# Fitting a helical minibinder to a RimI-like enzyme

A site that mixes oily and charged side chains poses a double problem: a binder must cover the hydrophobic surface without stranding polar groups away from water. The target here, a ribosomal protein S18 acetylase RimI-like enzyme from Bacteroidota, presented just such a site to a 75-residue minibinder. All structures and shifts in binding were computed, not measured.

Target sequence: MVLVEATAQQFPIIRELAYKIWPHTYGATHSQESLDYMLGTFYALSALEQQKEQGHVFILAQKADTFIGFVSYELHAEGSLATKIHKLYVLPEVQGTGVGKALVAYVIHQAKVHHDTTLYLNVNKQNSAISFYKKNGFEIIKDIVIDIGAGFIMDDYVMELIL

Starting binder: QESAEEIVINDYLDEILELKDKKALQRAMFEAVRFGLKHPDAFERVAKRKDFSPAKRKVLEQVIELYDYVIRYSN

Computed backbone of the complex, before any changes:
Amino acid sequence: MVLVEATAQQFPIIRELAYKIWPHTYGATHSQESLDYMLGTFYALSALEQQKEQGHVFILAQKADTFIGFVSYELHAEGSLATKIHKLYVLPEVQGTGVGKALVAYVIHQAKVHHDTTLYLNVNKQNSAISFYKKNGFEIIKDIVIDIGAGFIMDDYVMELIL
Amino acid sequence: QESAEEIVINDYLDEILELKDKKALQRAMFEAVRFGLKHPDAFERVAKRKDFSPAKRKVLEQVIELYDYVIRYSN
Repeated sequence: MVLVEATAQQFPIIRELAYKIWPHTYGATHSQESLDYMLGTFYALSALEQQKEQGHVFILAQKADTFIGFVSYELHAEGSLATKIHKLYVLPEVQGTGVGKALVAYVIHQAKVHHDTTLYLNVNKQNSAISFYKKNGFEIIKDIVIDIGAGFIMDDYVMELIL
Repeated sequence: QESAEEIVINDYLDEILELKDKKALQRAMFEAVRFGLKHPDAFERVAKRKDFSPAKRKVLEQVIELYDYVIRYSN
């Protein structure tokens, strides 16, 4: 398995992965119509390009000729000594095989090399990945609720890893 | 003074202001944000305008919040 930094030309691959993964992660709590609008907006190529421009780094996980997951992170988030993981997704068929752990380990290494002291992320309270993050040393430090309008409520935990 | 892209963004704001159906409102909100993401300079210019009614200003603020969420916080 190889971890590579995604180029802007590879953002369609990230979008395709999100479209495959999101129904499995969120389909029990969101309608297909809502998922389509969120995916179409959050993973619009122009959105990914602007995130890259703001300092988000995208890493693809590749096994042979197949891309199987990705992570995005931001060093020194909000001018702090904290690295934020923005996105972490692995295809359902390879979950539990160590791909997610390898992606997190990559971000931990980058954070340490760049002198950040913590890693943090937002995760939906109903996301099964919370147990994965706990096993990797993250702790829940607060609740966050974001009303983004039109009936969309993002009900998340903030989880933190002290490096 | 107003670009074609600014006119389209304003039309989305007017549409959102009049919508009552939740699904139609969600669709229009995401469409406005997606258009703004393709035209960030026009979106910024509309976001800075001061000549909107209080109701239209509230709609603009909601669209800006979703836009910022997409860029800064979306998973």

In the starting model, the binder's second helix laid Phe30 against the target's Tyr37, Met38, Thr41 and Phe152. Its fourth helix brought Tyr69 and Val70 to the target's Phe42, and its short tail reached the target's Tyr43, Lys87 and Tyr89. A script chose the changes, and each candidate was built from and compared with the incumbent, the best design so far.

## 1. Arg34Tyr

With Arg34Tyr, the binder was predicted to hold the target far less firmly. Arg34, in the binder's second helix, had rested against the target's Gly40 and Thr41. A rigid ring may fit there less easily than a flexible arginine, but the candidate had no reliable bound structure to confirm this. The starting design stayed.

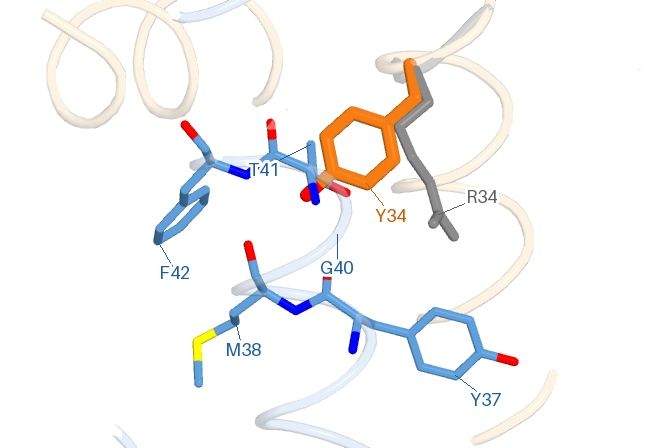
Arg34Tyr overlaid on the earlier pose, with the old side chain gray, the new one orange, and target residues including Gly40 and Thr41 blue. In every panel, a dashed line is a polar contact in that particular model; a bond that most other predictions lack is treated as absent in the text.

## 2. Arg34Asn, Pro40Asn and Ser74Gln

Arg34Asn, Pro40Asn and Ser74Gln, applied together, yielded a much looser predicted binder. Besides replacing the same arginine, they altered a third-helix proline that grazed the target's Gln50 and a tail serine that met its Phe42 and Lys87. The candidate could not be placed with confidence, and the blame could not be divided.

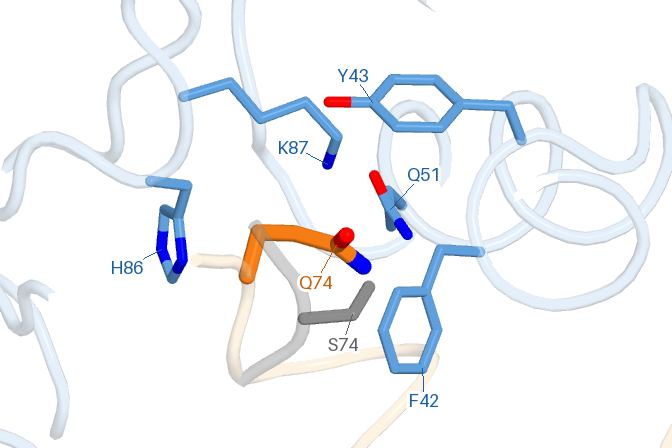
Ser74Gln near the target's Phe42, Gln51 and Lys87.

## 3. Leu37Pro, Gln62Gly and Val70Ala

For Leu37Pro, Gln62Gly and Val70Ala, the computed binding verdict was strongly unfavorable. The binder's Leu37 had met the target's Ala47 and Gln50, while its Val70 covered the target's Thr41 and Phe42; the glutamine made little contact. No dependable pose emerged. Proline and glycine tend to destabilize helices, and alanine covers less surface than valine, so any of the three could have contributed.

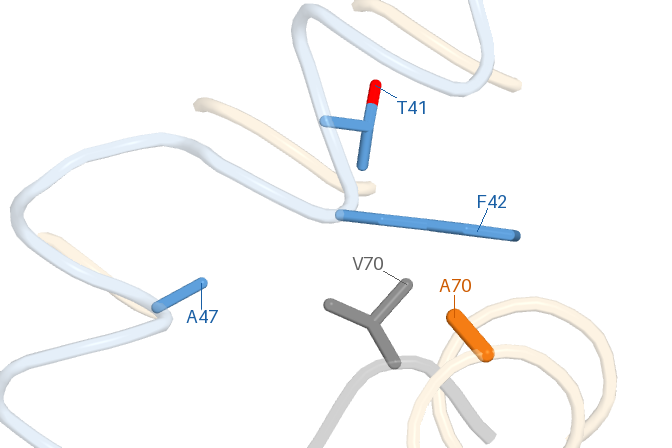
Val70Ala overlaid on the earlier pose, beside the target's Thr41, Phe42 and Ala47.

## 4. Val70Pro

With Val70Pro alone, the modelled grip was far weaker, and the bound arrangement was uncertain. In addition to its side-chain packing, the valine had made a hydrogen bond from its backbone to the target's Gln51. Proline lacks the amide hydrogen that a helix relies on, so it may have distorted this part of the fourth helix.

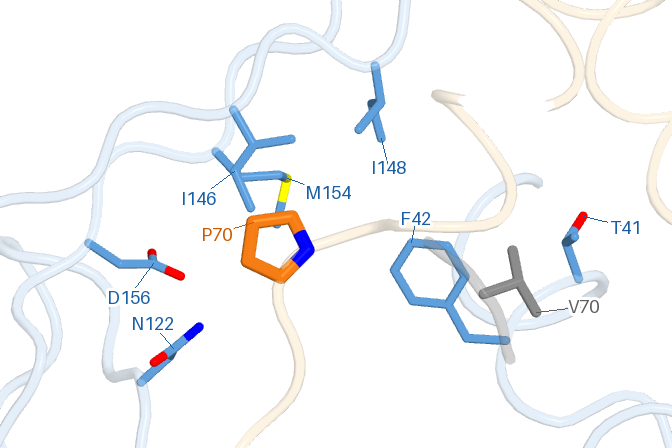
Val70Pro overlaid on the earlier pose, with target residues including Thr41, Phe42 and Ile148.

## 5. Asn75Arg

Asn75Arg, at the binder's last residue, yielded a looser predicted binder. The asparagine's backbone had hydrogen-bonded to the target's Tyr43 and Tyr89. Arginine kept only the first bond, but leaned on the target's Trp22 and formed a salt bridge with its Asp156. The contacts did not clearly explain the decline, a reminder that a new salt bridge need not be a net gain.

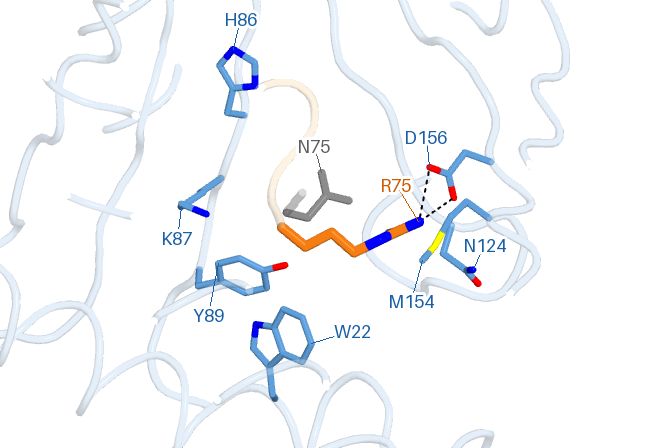
Asn75Arg among the target's Trp22, Tyr89 and Asp156.

## 6. Asn75Pro

For Asn75Pro, the predicted verdict was favorable, and the candidate became the incumbent. Like arginine, proline kept the backbone bond to the target's Tyr43 and reached Trp22, but it also nestled against the target's Phe42. A compact ring plausibly suited these aromatic neighbors while stiffening the tail. Elsewhere, the binder's Tyr73 and Ser74 gained hydrogen bonds to the target's Glu78 and Gln51, respectively, and its Leu25 left the target's Ala150.

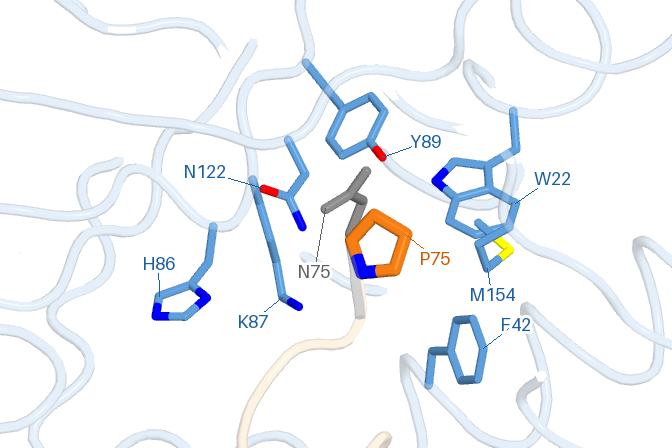
Asn75Pro with the target's Trp22, Phe42 and Tyr89.

## 7. Arg34Phe, Leu66Val and Ile71Leu

With Arg34Phe, Leu66Val and Ile71Leu, the binder was expected to hold the target far less firmly. In the incumbent, Arg34 donated a hydrogen bond to the backbone of the target's Gly40, which phenylalanine cannot do. The two fourth-helix changes reshaped side chains lying against the target's Ile148 and Gln50. Without a trustworthy pose, their separate effects remained unknown.

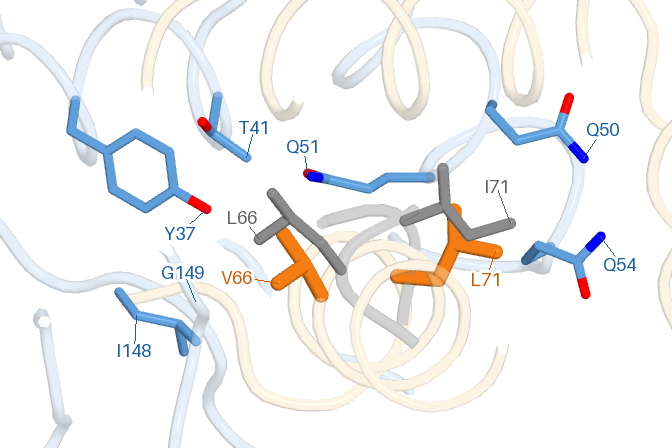
Ile71Leu and Leu66Val near the target's Gln50, Gln54 and Ile148.

## 8. Lys38Arg, Pro40Arg and Arg72Lys

Lys38Arg, Pro40Arg and Arg72Lys yielded a tighter predicted binder, and all three were carried forward. Where proline had only brushed the target's Gln50, the binder's new Arg40 lay against it and formed a salt bridge with the target's Glu53. The other two swaps preserved both their charge and their marginal contacts. Position 40 was therefore the likeliest source of the gain, although no candidate isolated it.

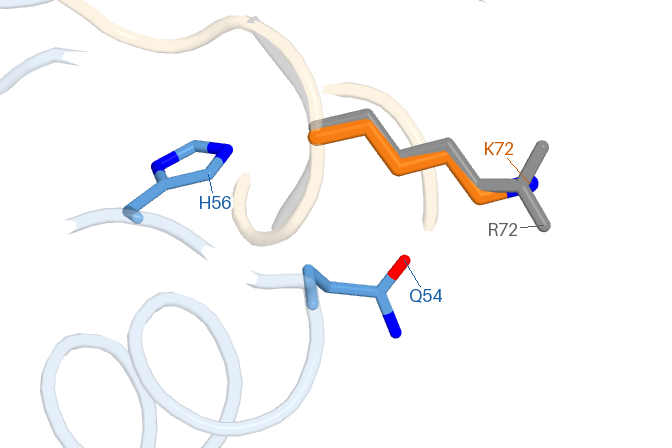
Arg72Lys beside the target's Gln54 and His56.

## 9. Phe30Tyr, Arg38Gln and Ser74His

For Phe30Tyr, Arg38Gln and Ser74His, the modelled verdict was strongly unfavorable. Tyrosine retained phenylalanine's packing partners, glutamine lost a faint contact with the target's Ser46, and histidine traded the target's Phe42 for packing against Gln51, His56 and His86. The binder's Gln26 and Leu37 also lost contact with the target's Ala150 and Ala47, though new contacts appeared elsewhere. Burying a hydroxyl or crowding the tail may have been costly.

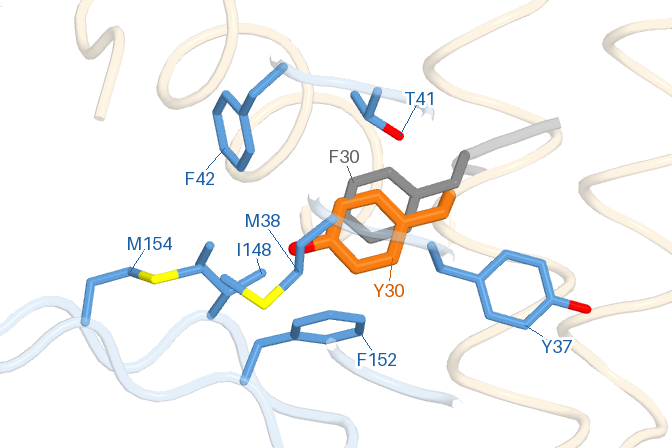
Phe30Tyr among the target's Tyr37, Met38, Thr41 and Phe152.

## 10. Phe30Val

With Phe30Val, the binder's predicted hold was far less firm. Phenylalanine had spanned the target's Tyr37, Met38, Thr41 and Phe152, whereas valine reached only Tyr37. The binder's Arg34 also slipped off the target's Thr41, and hydrogen bonds near the tail disappeared. This single change suggested that hydrophobicity was not enough: the patch needed the breadth of a ring.

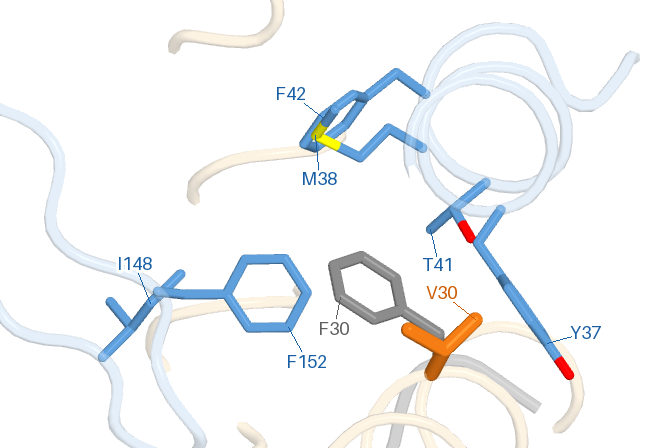
Phe30Val with the target's Tyr37, Met38, Thr41 and Phe152.

## 11. Leu37Ile, Val70Asp and Lys72Glu

Leu37Ile, Val70Asp and Lys72Glu, applied to the incumbent, yielded a much looser computed binder with no well-defined pose. Aspartate put a charge where valine had covered the target's Thr41 and Phe42, probably an expensive place to shed water. The change in branching beside the target's Ala47 and the charge reversal near its His56 could also have mattered.

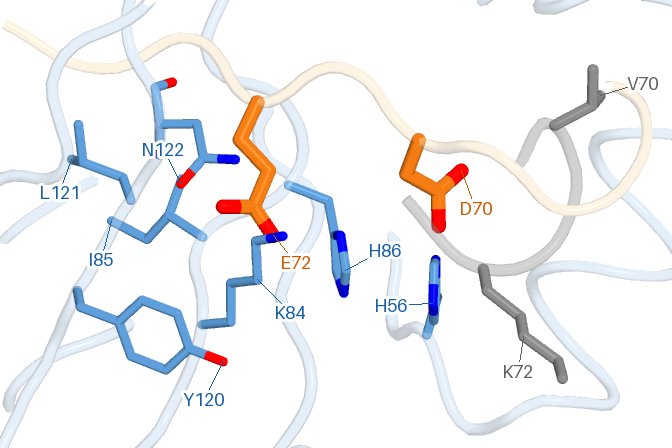
Lys72Glu and Val70Asp overlaid on the earlier pose, with target residues including His56, Lys84 and His86.

## 12. Tyr67His, Tyr73Leu and Ser74Glu

For Tyr67His, Tyr73Leu and Ser74Glu, the predicted verdict was heavily unfavorable. The original side chains had hydrogen-bonded to the target's Gln50, Glu78 and Gln51, respectively. Disturbing those polar links at once may have unsettled the fourth helix and tail, but the modelled complex was too uncertain to show what replaced them.

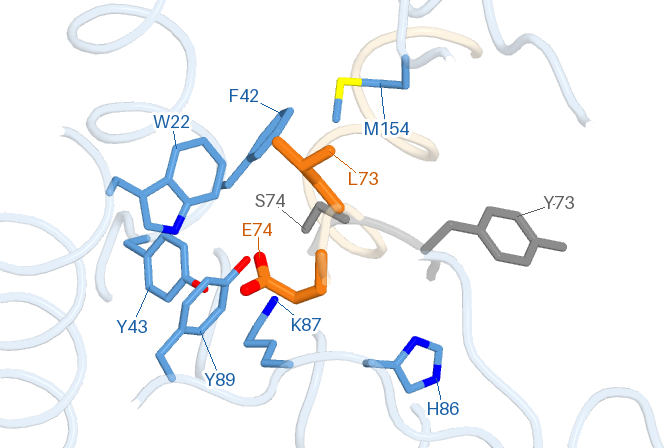
Ser74Glu and Tyr73Leu overlaid on the earlier pose, near the target's Phe42, His86 and Lys87.

## 13. Glu65Lys

With Glu65Lys, the binder was predicted to hold the target more firmly, and the change was kept. The fourth-helix glutamate had no lasting partner. Lysine formed a salt bridge with the target's Asp147 and a hydrogen bond to that residue's backbone, apparently turning a mismatch of charges into an attraction. Gains elsewhere included a salt bridge from the binder's Lys23 to the target's Glu33.

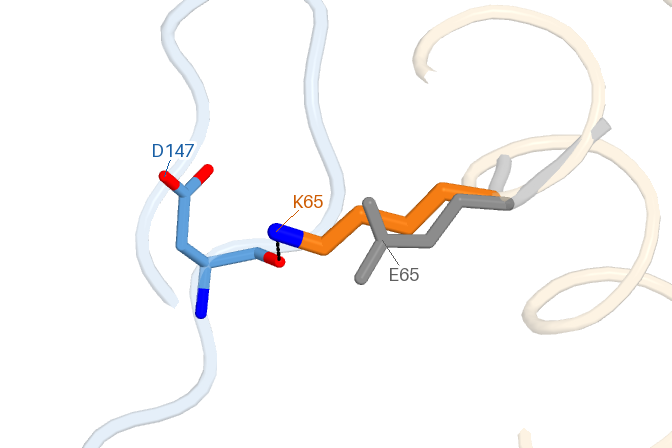
Glu65Lys beside the target's Asp147.

## 14. Gln62Asp, Tyr73Asp and Ser74Gly

Gln62Asp, Tyr73Asp and Ser74Gly together yielded a tighter predicted binder, which became the incumbent. The binder's previously unengaged position 62 now lay against the target's Gly149 and Ala150, hydrogen-bonding to the latter's backbone. Position 73 exchanged a hydrogen bond to the target's Glu78 for a salt bridge with its Lys84. Glycine gave up serine's side-chain contacts but kept the backbone bond to the target's Lys87.

The second helix adjusted too: the binder's Gln26 engaged the target's Tyr37, and its Leu25 gained the target's Phe152 as its Phe30 lost that contact. The new polar pairings may have outweighed the losses, but the credit belonged to the set.

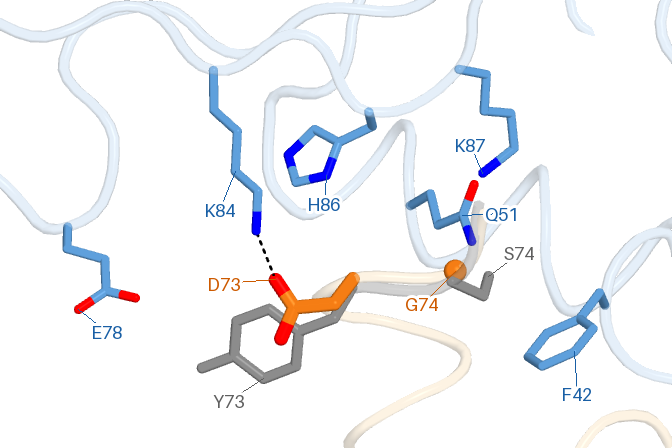
Ser74Gly and Tyr73Asp with the target's Glu78, Lys84 and Lys87.

## 15. Arg27Lys, Val70Thr and Gly74Asp

For Arg27Lys, Val70Thr and Gly74Asp, the computed verdict was strongly unfavorable. Lysine preserved arginine's contacts with the target's Glu33 and Tyr37, and threonine kept valine's while adding the target's Thr41. Aspartate met the target's His86 but lost the backbone bond to its Lys87. That loss, or a hydroxyl on the oily surface at position 70, offered a possible explanation.

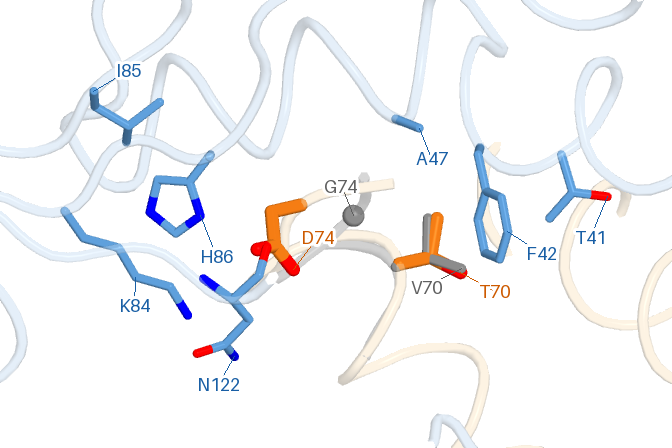
Val70Thr and Gly74Asp near the target's Thr41, Phe42 and His86.

## 16. Gln26Lys

With Gln26Lys, the binder was predicted to hold the target about as firmly, so the incumbent stayed. This second-helix position lost its hydrogen bond to the target's Tyr37 but still lay against that ring and the target's Phe152. Packing seemed to matter more here than the bond.

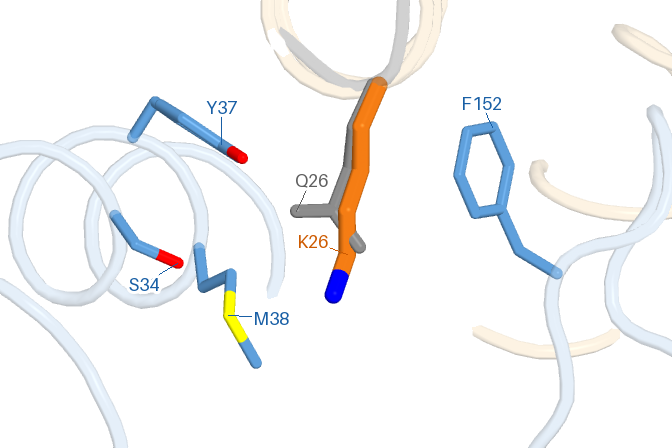
Gln26Lys beside the target's Tyr37 and Phe152.

## What the target wanted

The best design overall was candidate 14, predicted to bind far better than the start. It carried Lys38Arg, Pro40Arg, Gln62Asp, Glu65Lys, Arg72Lys, Tyr73Asp, Ser74Gly and Asn75Pro, and its interface was modelled with confidence.

Final binder: QESAEEIVINDYLDEILELKDKKALQRAMFEAVRFGLRHRDAFERVAKRKDFSPAKRKVLEDVIKLYDYVIKDGP

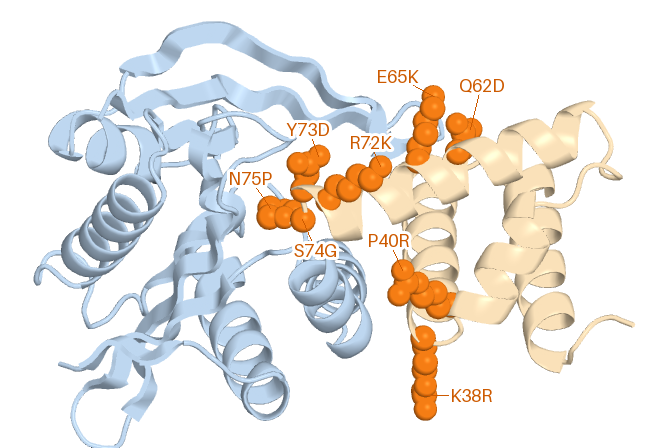
The final complex, with the target pale blue, the binder pale orange, and side chains that differ from the start as orange spheres.

The predictions favored a hydrophobic center, with the binder's Phe30 spread across the target's Tyr37, Met38, Thr41 and Phe42, and its Val70 also against that last ring. The binder's Leu66 and Tyr69 covered the target's Ile148, though neither was tested alone. Arginine was preferred at binder position 34, over the target's Gly40 and Thr41, and proline at position 75, against the target's Trp22 and Phe42.

Around that center, the predictions favored complementary charges. The clearest case was the binder's Lys65 opposite the target's Asp147. Arginine at binder position 40 facing the target's Glu53, aspartate at 73 facing its Lys84, and aspartate at 62 reaching its Ala150 backbone were supported only as parts of combined changes.

The predictions argued against shrinking the binder's Phe30 to valine, or placing tyrosine at 34, proline within the helix at 70, or arginine at 75. More tentatively, since these changes always came with others, they disfavored polar side chains at 70 and anything larger than serine at 74, where glycine was enough to keep the tail's backbone bonded to the target.